Student: What is the target, and where does the antibody sit?

Tutor: It is the co-chaperonin GroES from an uncultured virus. The Fv covers several strands and nearby loops, a patch rich in acidic residues, with some basic and hydrophobic ones.

Student: Here is the target: MRAVNNFIIIHETVEEKKTESGLLLTVDQTEEMRYGKGEVVEAGDKVSTVKKGDTIYFDKRQGHQVRLEGVLYGIIREPDVVVIL

And the starting Fv: VH: DVQLQESGPSLVKPSQTLSLTCSVTGDSVTSNEWSWIRKFPGNRLEYMGFVDPNGETYYNPSLKSRISITRDTSKNQYYLDLNSVTTEDTATYYCANGRLYYWGQGTLVTVSA VL: DIVLTQSPATLSVTPGNSVSLSCRASQSIDTDIHWYQQKSHESPRLLIKYAEKLMSGIPSRFSGSGSGTDFTLSINSVETEDFGMYFCQQSYKLPYTFGGGTKLEIK

Predicted complex (target, then binder):
Amino acid sequence: MRAVNNFIIIHETVEEKKTESGLLLTVDQTEEMRYGKGEVVEAGDKVSTVKKGDTIYFDKRQGHQVRLEGVLYGIIREPDVVVIL
Amino acid sequence: DVQLQESGPSLVKPSQTLSLTCSVTGDSVTSNEWSWIRKFPGNRLEYMGFVDPNGETYYNPSLKSRISITRDTSKNQYYLDLNSVTTEDTATYYCANGRLYYWGQGTLVTVSA
Amino acid sequence: DIVLTQSPATLSVTPGNSVSLSCRASQSIDTDIHWYQQKSHESPRLLIKYAEKLMSGIPSRFSGSGSGTDFTLSINSVETEDFGMYFCQQSYKLPYTFGGGTKLEIK
């Protein structure tokens, strides 16, 4: 598959936060995380800032999920990328 | 710190169902894709399938609908069932995340009469 | 299914020398190839993703190259800890597939 224009297809990484005792934080404590972490799977032909395999932080408020050929992906636009790691 | 641990029987008779459990720590079974892979004698690896965050599955067509992957969110575990096994299903079975970045240690399952 | 052919099947090397491992795909898979190391009694360890991107914590003596159908894993100045099995894996199309492996052993 290929991404088009300024769209970026990602695999989102969901990170759980733990206390020092190892207990998982509830969704309420992490619900307001505005930024997600993900890996670029495809970058559209007008995307110039990232490429396949880059690990990024992105603005989750504009993202959508799609299932393509059985696999669940995130879809964002290039302006949603805030950090390249 | 995602950790995966396979468990289940090491010996299964032909025609029975091979059932394995993967216990996940450091992540939730609903937060990711979770995969099963097996390694045959002779070092051939086969991707078996996954379950995704929505509970949808993909199965390798090579397994001819013998495979089922399910999960239990309360136990933070996911499962492999492979029915109607033959000696050709003897392999080391691994659980892994969907990107195959984190693997369990593997469990050898022998199919023998 | 996309077939990945690894060569050679076994590669004997004296520590300190450099080696290259080959993986060839039966069709173009762009750069959707990943390299794993597996030592005896251990699980596979991802070394390189997307043909050339070195994973965090992997020594810089490992590198990858290639696009399309021909891919190479290179190990510069092999160390004794590098001996074991090496697999390539494609993520271009389901089902994901693996190469048959290359065994790297001490000469």

Tutor: Numbering is sequential along each chain; binder residues carry VH or VL, and all others are the target's. Every structure and change in binding here is predicted, not measured.

Student: The first round pairs VH D52E with VL Y50Q. VH D52 salt-bridges R67, and VL Y50 rests on K52 and G53. Does the binder become less sticky?

Tutor: Yes, far less, by prediction, and no reliable pose emerges. A shifted carboxylate or the missing ring could be responsible.

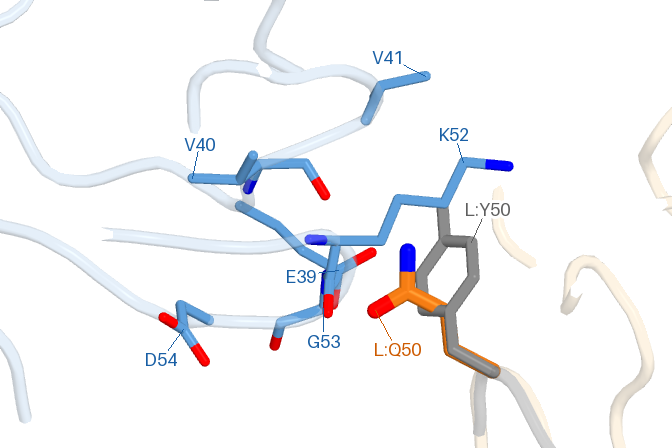
VL Y50Q overlaid on the earlier pose near E39, K52 and G53, with the old side chain gray, the new orange and target residues blue. Throughout, dashed lines are the polar contacts of just the one model drawn; the description keeps to bonds found in a majority of the models.

Student: Are VL Y50W and VL Y96D favourable? Both replace tyrosines, the second only grazing V71.

Tutor: They are predicted to be strongly unfavourable, with no dependable pose. Tryptophan may be too bulky, or aspartate unwelcome beside a hydrophobic residue.

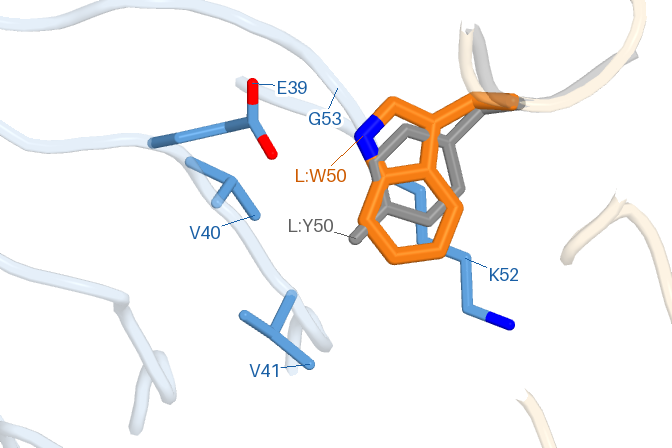
VL Y50W overlaid on the earlier pose near E39, K52 and G53.

Student: How does VH D52Y alone, replacing that partner of R67, affect complex formation?

Tutor: It is predicted to be heavily disfavoured. The pose is uncertain, but tyrosine cannot form the salt bridge, so a small acid probably matters here.

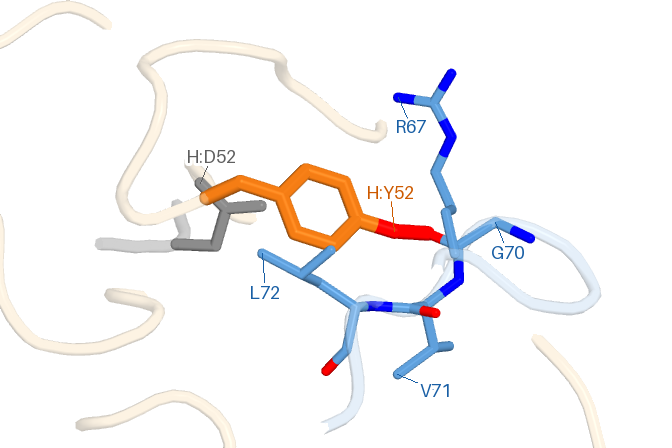
VH D52Y near R67, V71 and L72.

Student: Do VH N54M and VL K49N tighten or loosen the complex? VH N54 brushes R67 and L72; VL K49 salt-bridges E39 and hydrogen-bonds to the G53 backbone.

Tutor: The modelled complex loosens greatly and has no clear pose. Losing lysine's charge and reach is a plausible cause, though methionine may contribute.

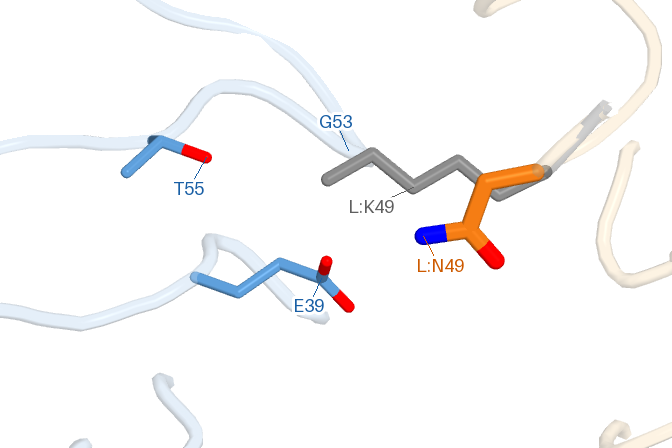
VL K49N overlaid on the earlier pose near E39 and G53.

Student: VH Y101 hydrogen-bonds to E39, and VL Y50 lies on K52 and G53. Do VH Y101E and VL Y50R reduce stickiness?

Tutor: Yes, sharply, in the prediction. Without a trustworthy pose, I can only suspect repulsion: glutamate near E39, or arginine near K52.

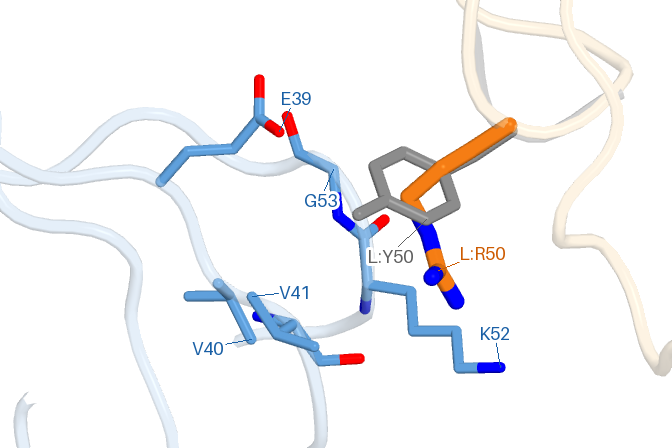
VL Y50R overlaid on the earlier pose near E39, K52 and G53.

Student: VL K53 lies against G53 and salt-bridges D54. Is VL K53M favourable?

Tutor: It looks neutral in the model, so we keep lysine. Methionine still meets G53, VL Y50 gains a hydrogen bond to E39, and VL K49 loses its packing on G53. The D54 bridge seems dispensable here.

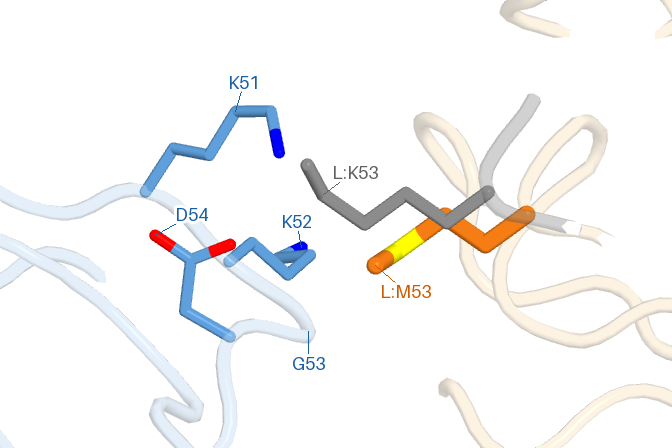
VL K53M near G53 and D54.

Student: What do VL K49R and VL Y50S do to complex formation? The old pair covers E39, K52 and G53.

Tutor: It is predicted to be strongly disfavoured, with the pose unresolved. Arginine keeps the charge, whereas serine gives up the ring's broad surface, making it the likelier culprit.

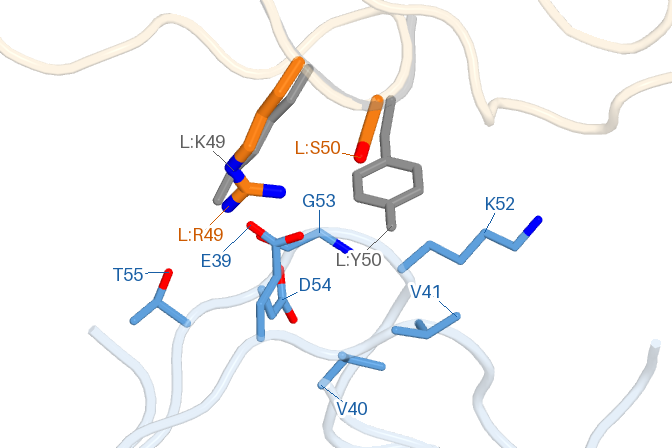
VL K49R and VL Y50S overlaid on the earlier pose near E39, K52 and G53.

Student: VH F50 presses on V71, and VH N54 skims R67 and L72. Do VH F50I and VH N54Y tighten the complex?

Tutor: They loosen it in the model, and the pose is unreliable. Isoleucine may cover V71 poorly, or tyrosine may crowd its neighbours.

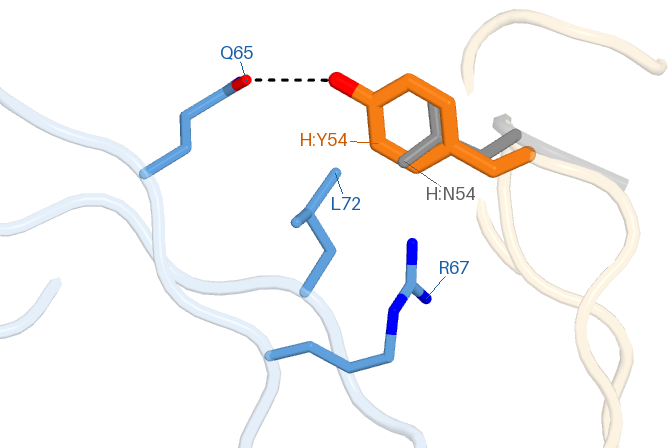
VH N54Y near Q65, R67 and L72.

Student: With VL K49R alone, replacing the lysine that holds E39 and G53, is the binder less sticky?

Tutor: No, it is predicted to be about equally sticky, and lysine stays. Arginine keeps the salt bridge and backbone hydrogen bond, though not the packing on G53. That points to VL Y50S in the earlier pair.

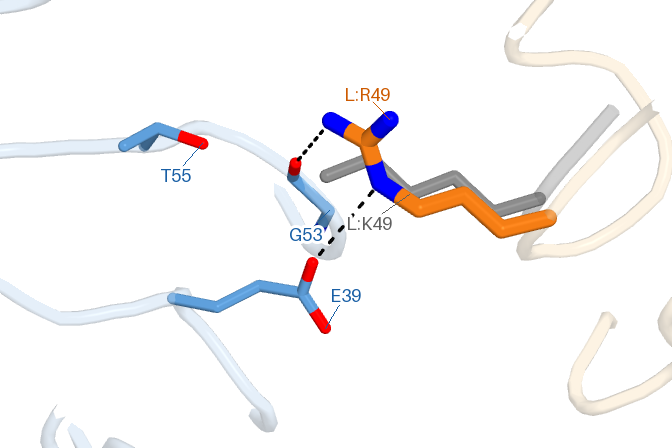
VL K49R near E39 and G53.

Student: Is VH G26A with VL Y50S favourable? The glycine only brushes K18, while the tyrosine covers K52 and G53.

Tutor: The prediction is very unfavourable, without a credible pose. Both pairs containing this serine fare badly, which again suggests the ring matters.

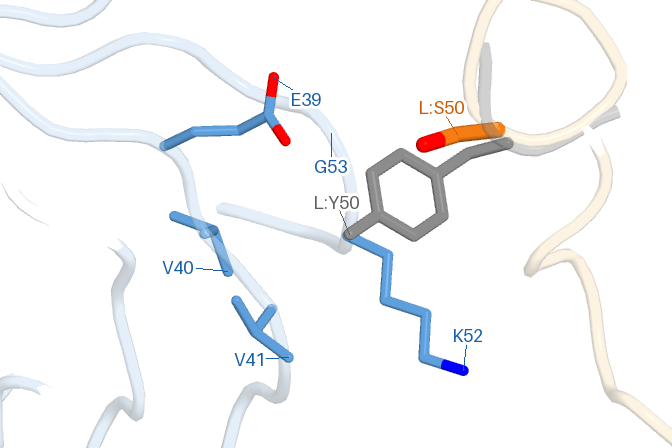
VL Y50S overlaid on the earlier pose near E39, K52 and G53.

Student: How do VH Y101S and VL Y92K affect complex formation? VH Y101 bonds to E39; VL Y92 has no lasting contact.

Tutor: It is predicted to be favoured, and both swaps enter the working design. The serine makes no stable contact, but VL Y50 now packs against E39 and hydrogen-bonds to it. The lysine grazes M1, E42 and E69, and VL D30 no longer sits close to the like-charged E42. Better charge balance may help, but neither swap is isolated.

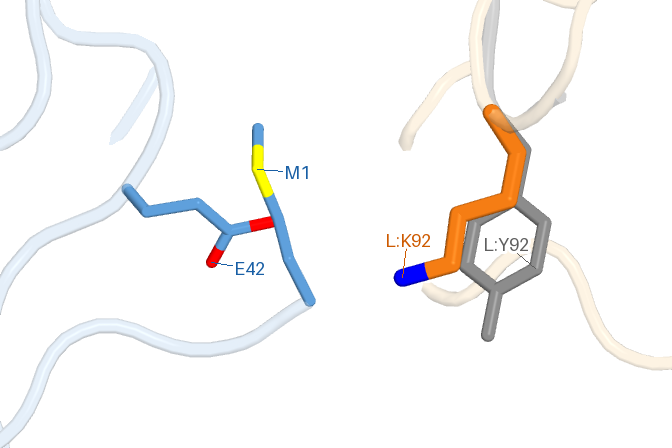
VL Y92K near M1 and E42.

Student: VH D27 started near E16 and now just grazes V14. Does VH D27L tighten or loosen the complex?

Tutor: It tightens the modelled complex greatly and joins the working design. Leucine settles against T13 and E15, while VH N32 gains packing on V14 and a hydrogen bond to its backbone. Trading an acid for a hydrophobic side chain probably lets this acidic loop nestle closer.

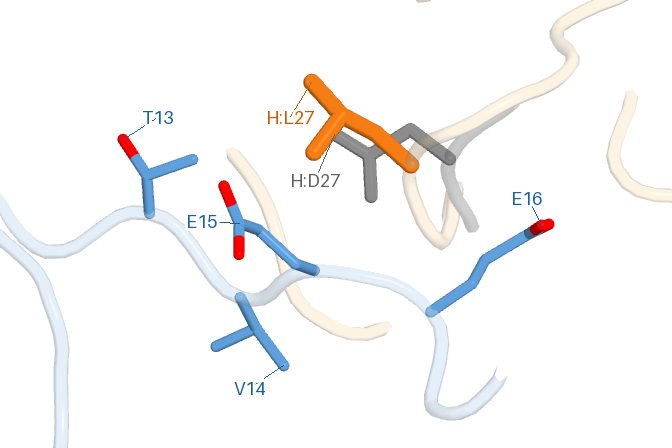
VH D27L near T13, V14, E15 and E16.

Student: Does VL K53E, replacing the lysine on G53 and D54, make the binder less sticky?

Tutor: Yes, much less, according to the prediction. No pose is convincing, but glutamate would likely repel D54, a penalty neutral methionine avoids.

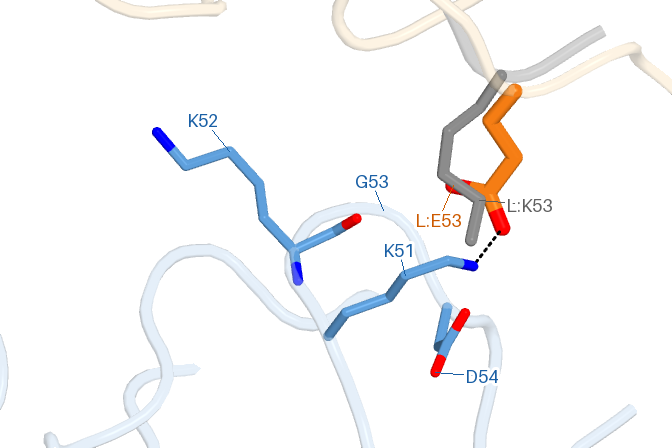
VL K53E near G53 and D54.

Student: VH R99 packs against H11 and E39 and salt-bridges the latter. Is VH R99H favourable?

Tutor: It is computed to be unfavourable. Histidine touches both but loses the bridge, and VH E33 stops packing on H11. Being shorter and mostly uncharged probably counts against it.

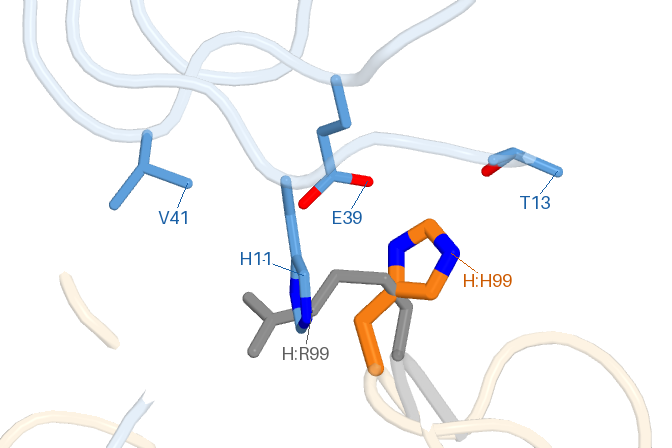
VH R99H near H11 and E39.

Student: What does VL K53F, at the position meeting G53 and D54, do to complex formation?

Tutor: It is predicted to be strongly disfavoured. Phenylalanine keeps G53 and loses the bridge, just as methionine does, so contacts don't explain the difference. A rigid ring may fit poorly, though the working design has also changed since then.

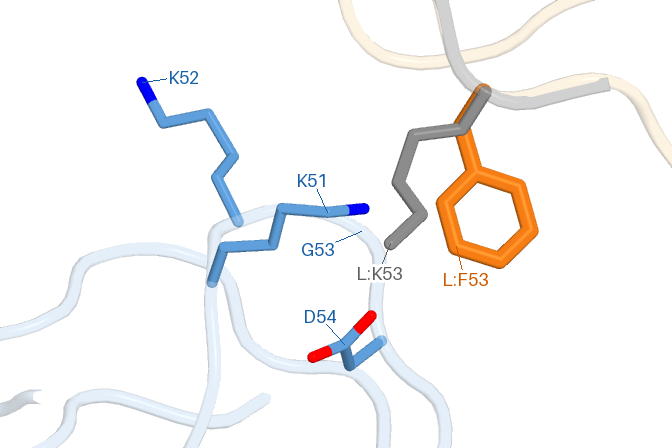
VL K53F near G53 and D54.

Student: Do VH F50Y and VL Y50F tighten the complex? VH F50 rests on V71; VL Y50 bonds to E39 and covers K52 and G53.

Tutor: No, the modelled complex is much looser. The VH tyrosine trades V71 packing for a hydrogen bond to the G70 backbone; the VL phenylalanine keeps its packing but cannot bond to E39. Either loss might outweigh the new backbone bonds from VH G26 to E16 and VH S28 to V14.

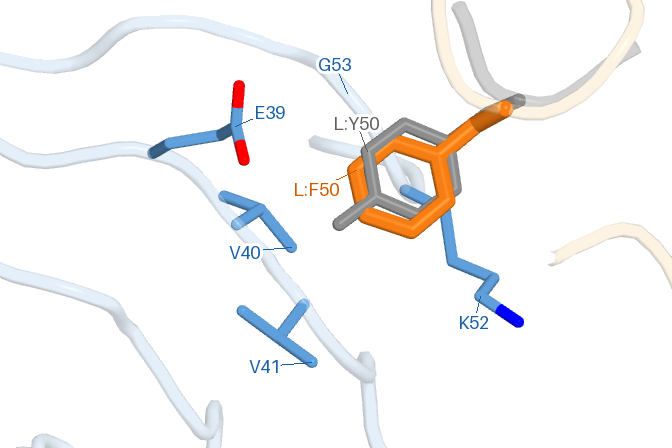
VL Y50F near E39, K52 and G53.

Student: VH S31 lies on V14, and VH E33 hydrogen-bonds to H11. Do VH S31I and VH E33D reduce stickiness?

Tutor: Yes, a large drop is predicted, with no settled pose. Isoleucine may crowd V14, or aspartate may fall short of H11.

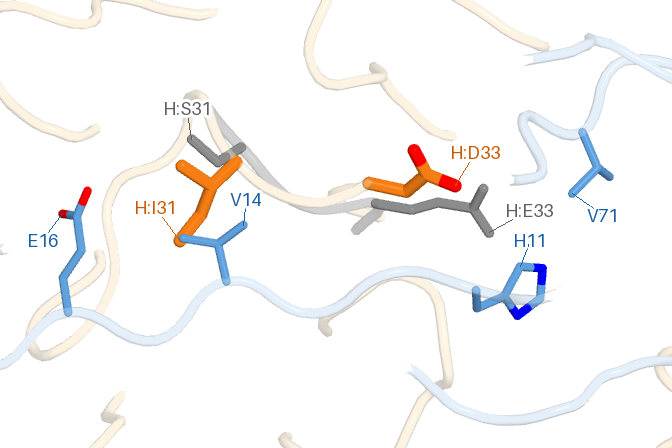
VH S31I and VH E33D near H11 and V14.

Student: Is VH R99S, replacing the arginine against H11 and E39, favourable?

Tutor: It is predicted to be unfavourable. Serine hardly reaches either, VH E33 loses its packing on H11, and VL K49 lets go of G53, although VH G26 and VH S28 gain backbone bonds. As with histidine, the lost salt bridge probably matters.

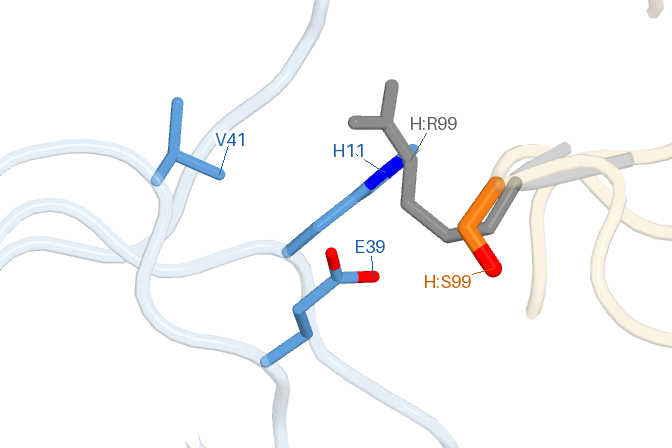
VH R99S near H11 and E39.

Student: Which design comes out best?

Tutor: The one carrying VH D27L, VH Y101S and VL Y92K. It is predicted to bind far better than the start, with moderate confidence in its interface.

Its sequence is: VH: DVQLQESGPSLVKPSQTLSLTCSVTGLSVTSNEWSWIRKFPGNRLEYMGFVDPNGETYYNPSLKSRISITRDTSKNQYYLDLNSVTTEDTATYYCANGRLSYWGQGTLVTVSA VL: DIVLTQSPATLSVTPGNSVSLSCRASQSIDTDIHWYQQKSHESPRLLIKYAEKLMSGIPSRFSGSGSGTDFTLSINSVETEDFGMYFCQQSKKLPYTFGGGTKLEIK

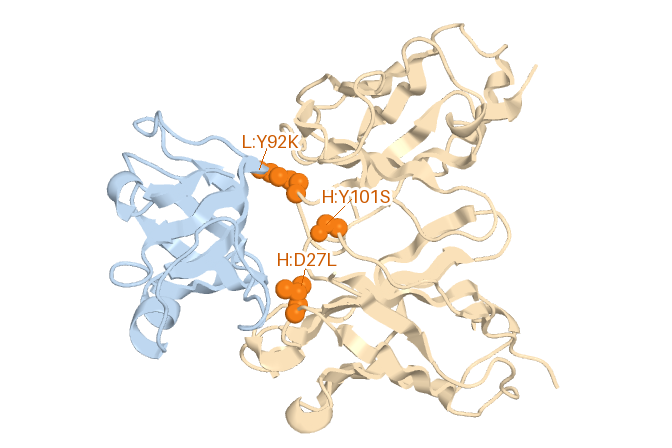
The final complex, with the target pale blue, the binder pale orange and changed side chains as orange spheres.

Student: So what does this target want from a binder?

Tutor: The predictions favour long, positive side chains around E39: arginine at VH 99, and lysine or arginine at VL 49. They favour aspartate at VH 52 for R67, leucine at VH 27 against T13 and E15, and a flexible lysine or methionine at VL 53.

Less certainly, because the evidence comes from paired swaps, they favour tyrosine at VL 50 across E39, K52 and G53, phenylalanine at VH 50 on V71, serine at VH 31 on V14, glutamate at VH 33 for H11, and serine at VH 101 together with lysine at VL 92.

They argue against acids facing D54 or the E15–E16 loop, bulky rings at VH 52 or VL 53, and shortening VH R99.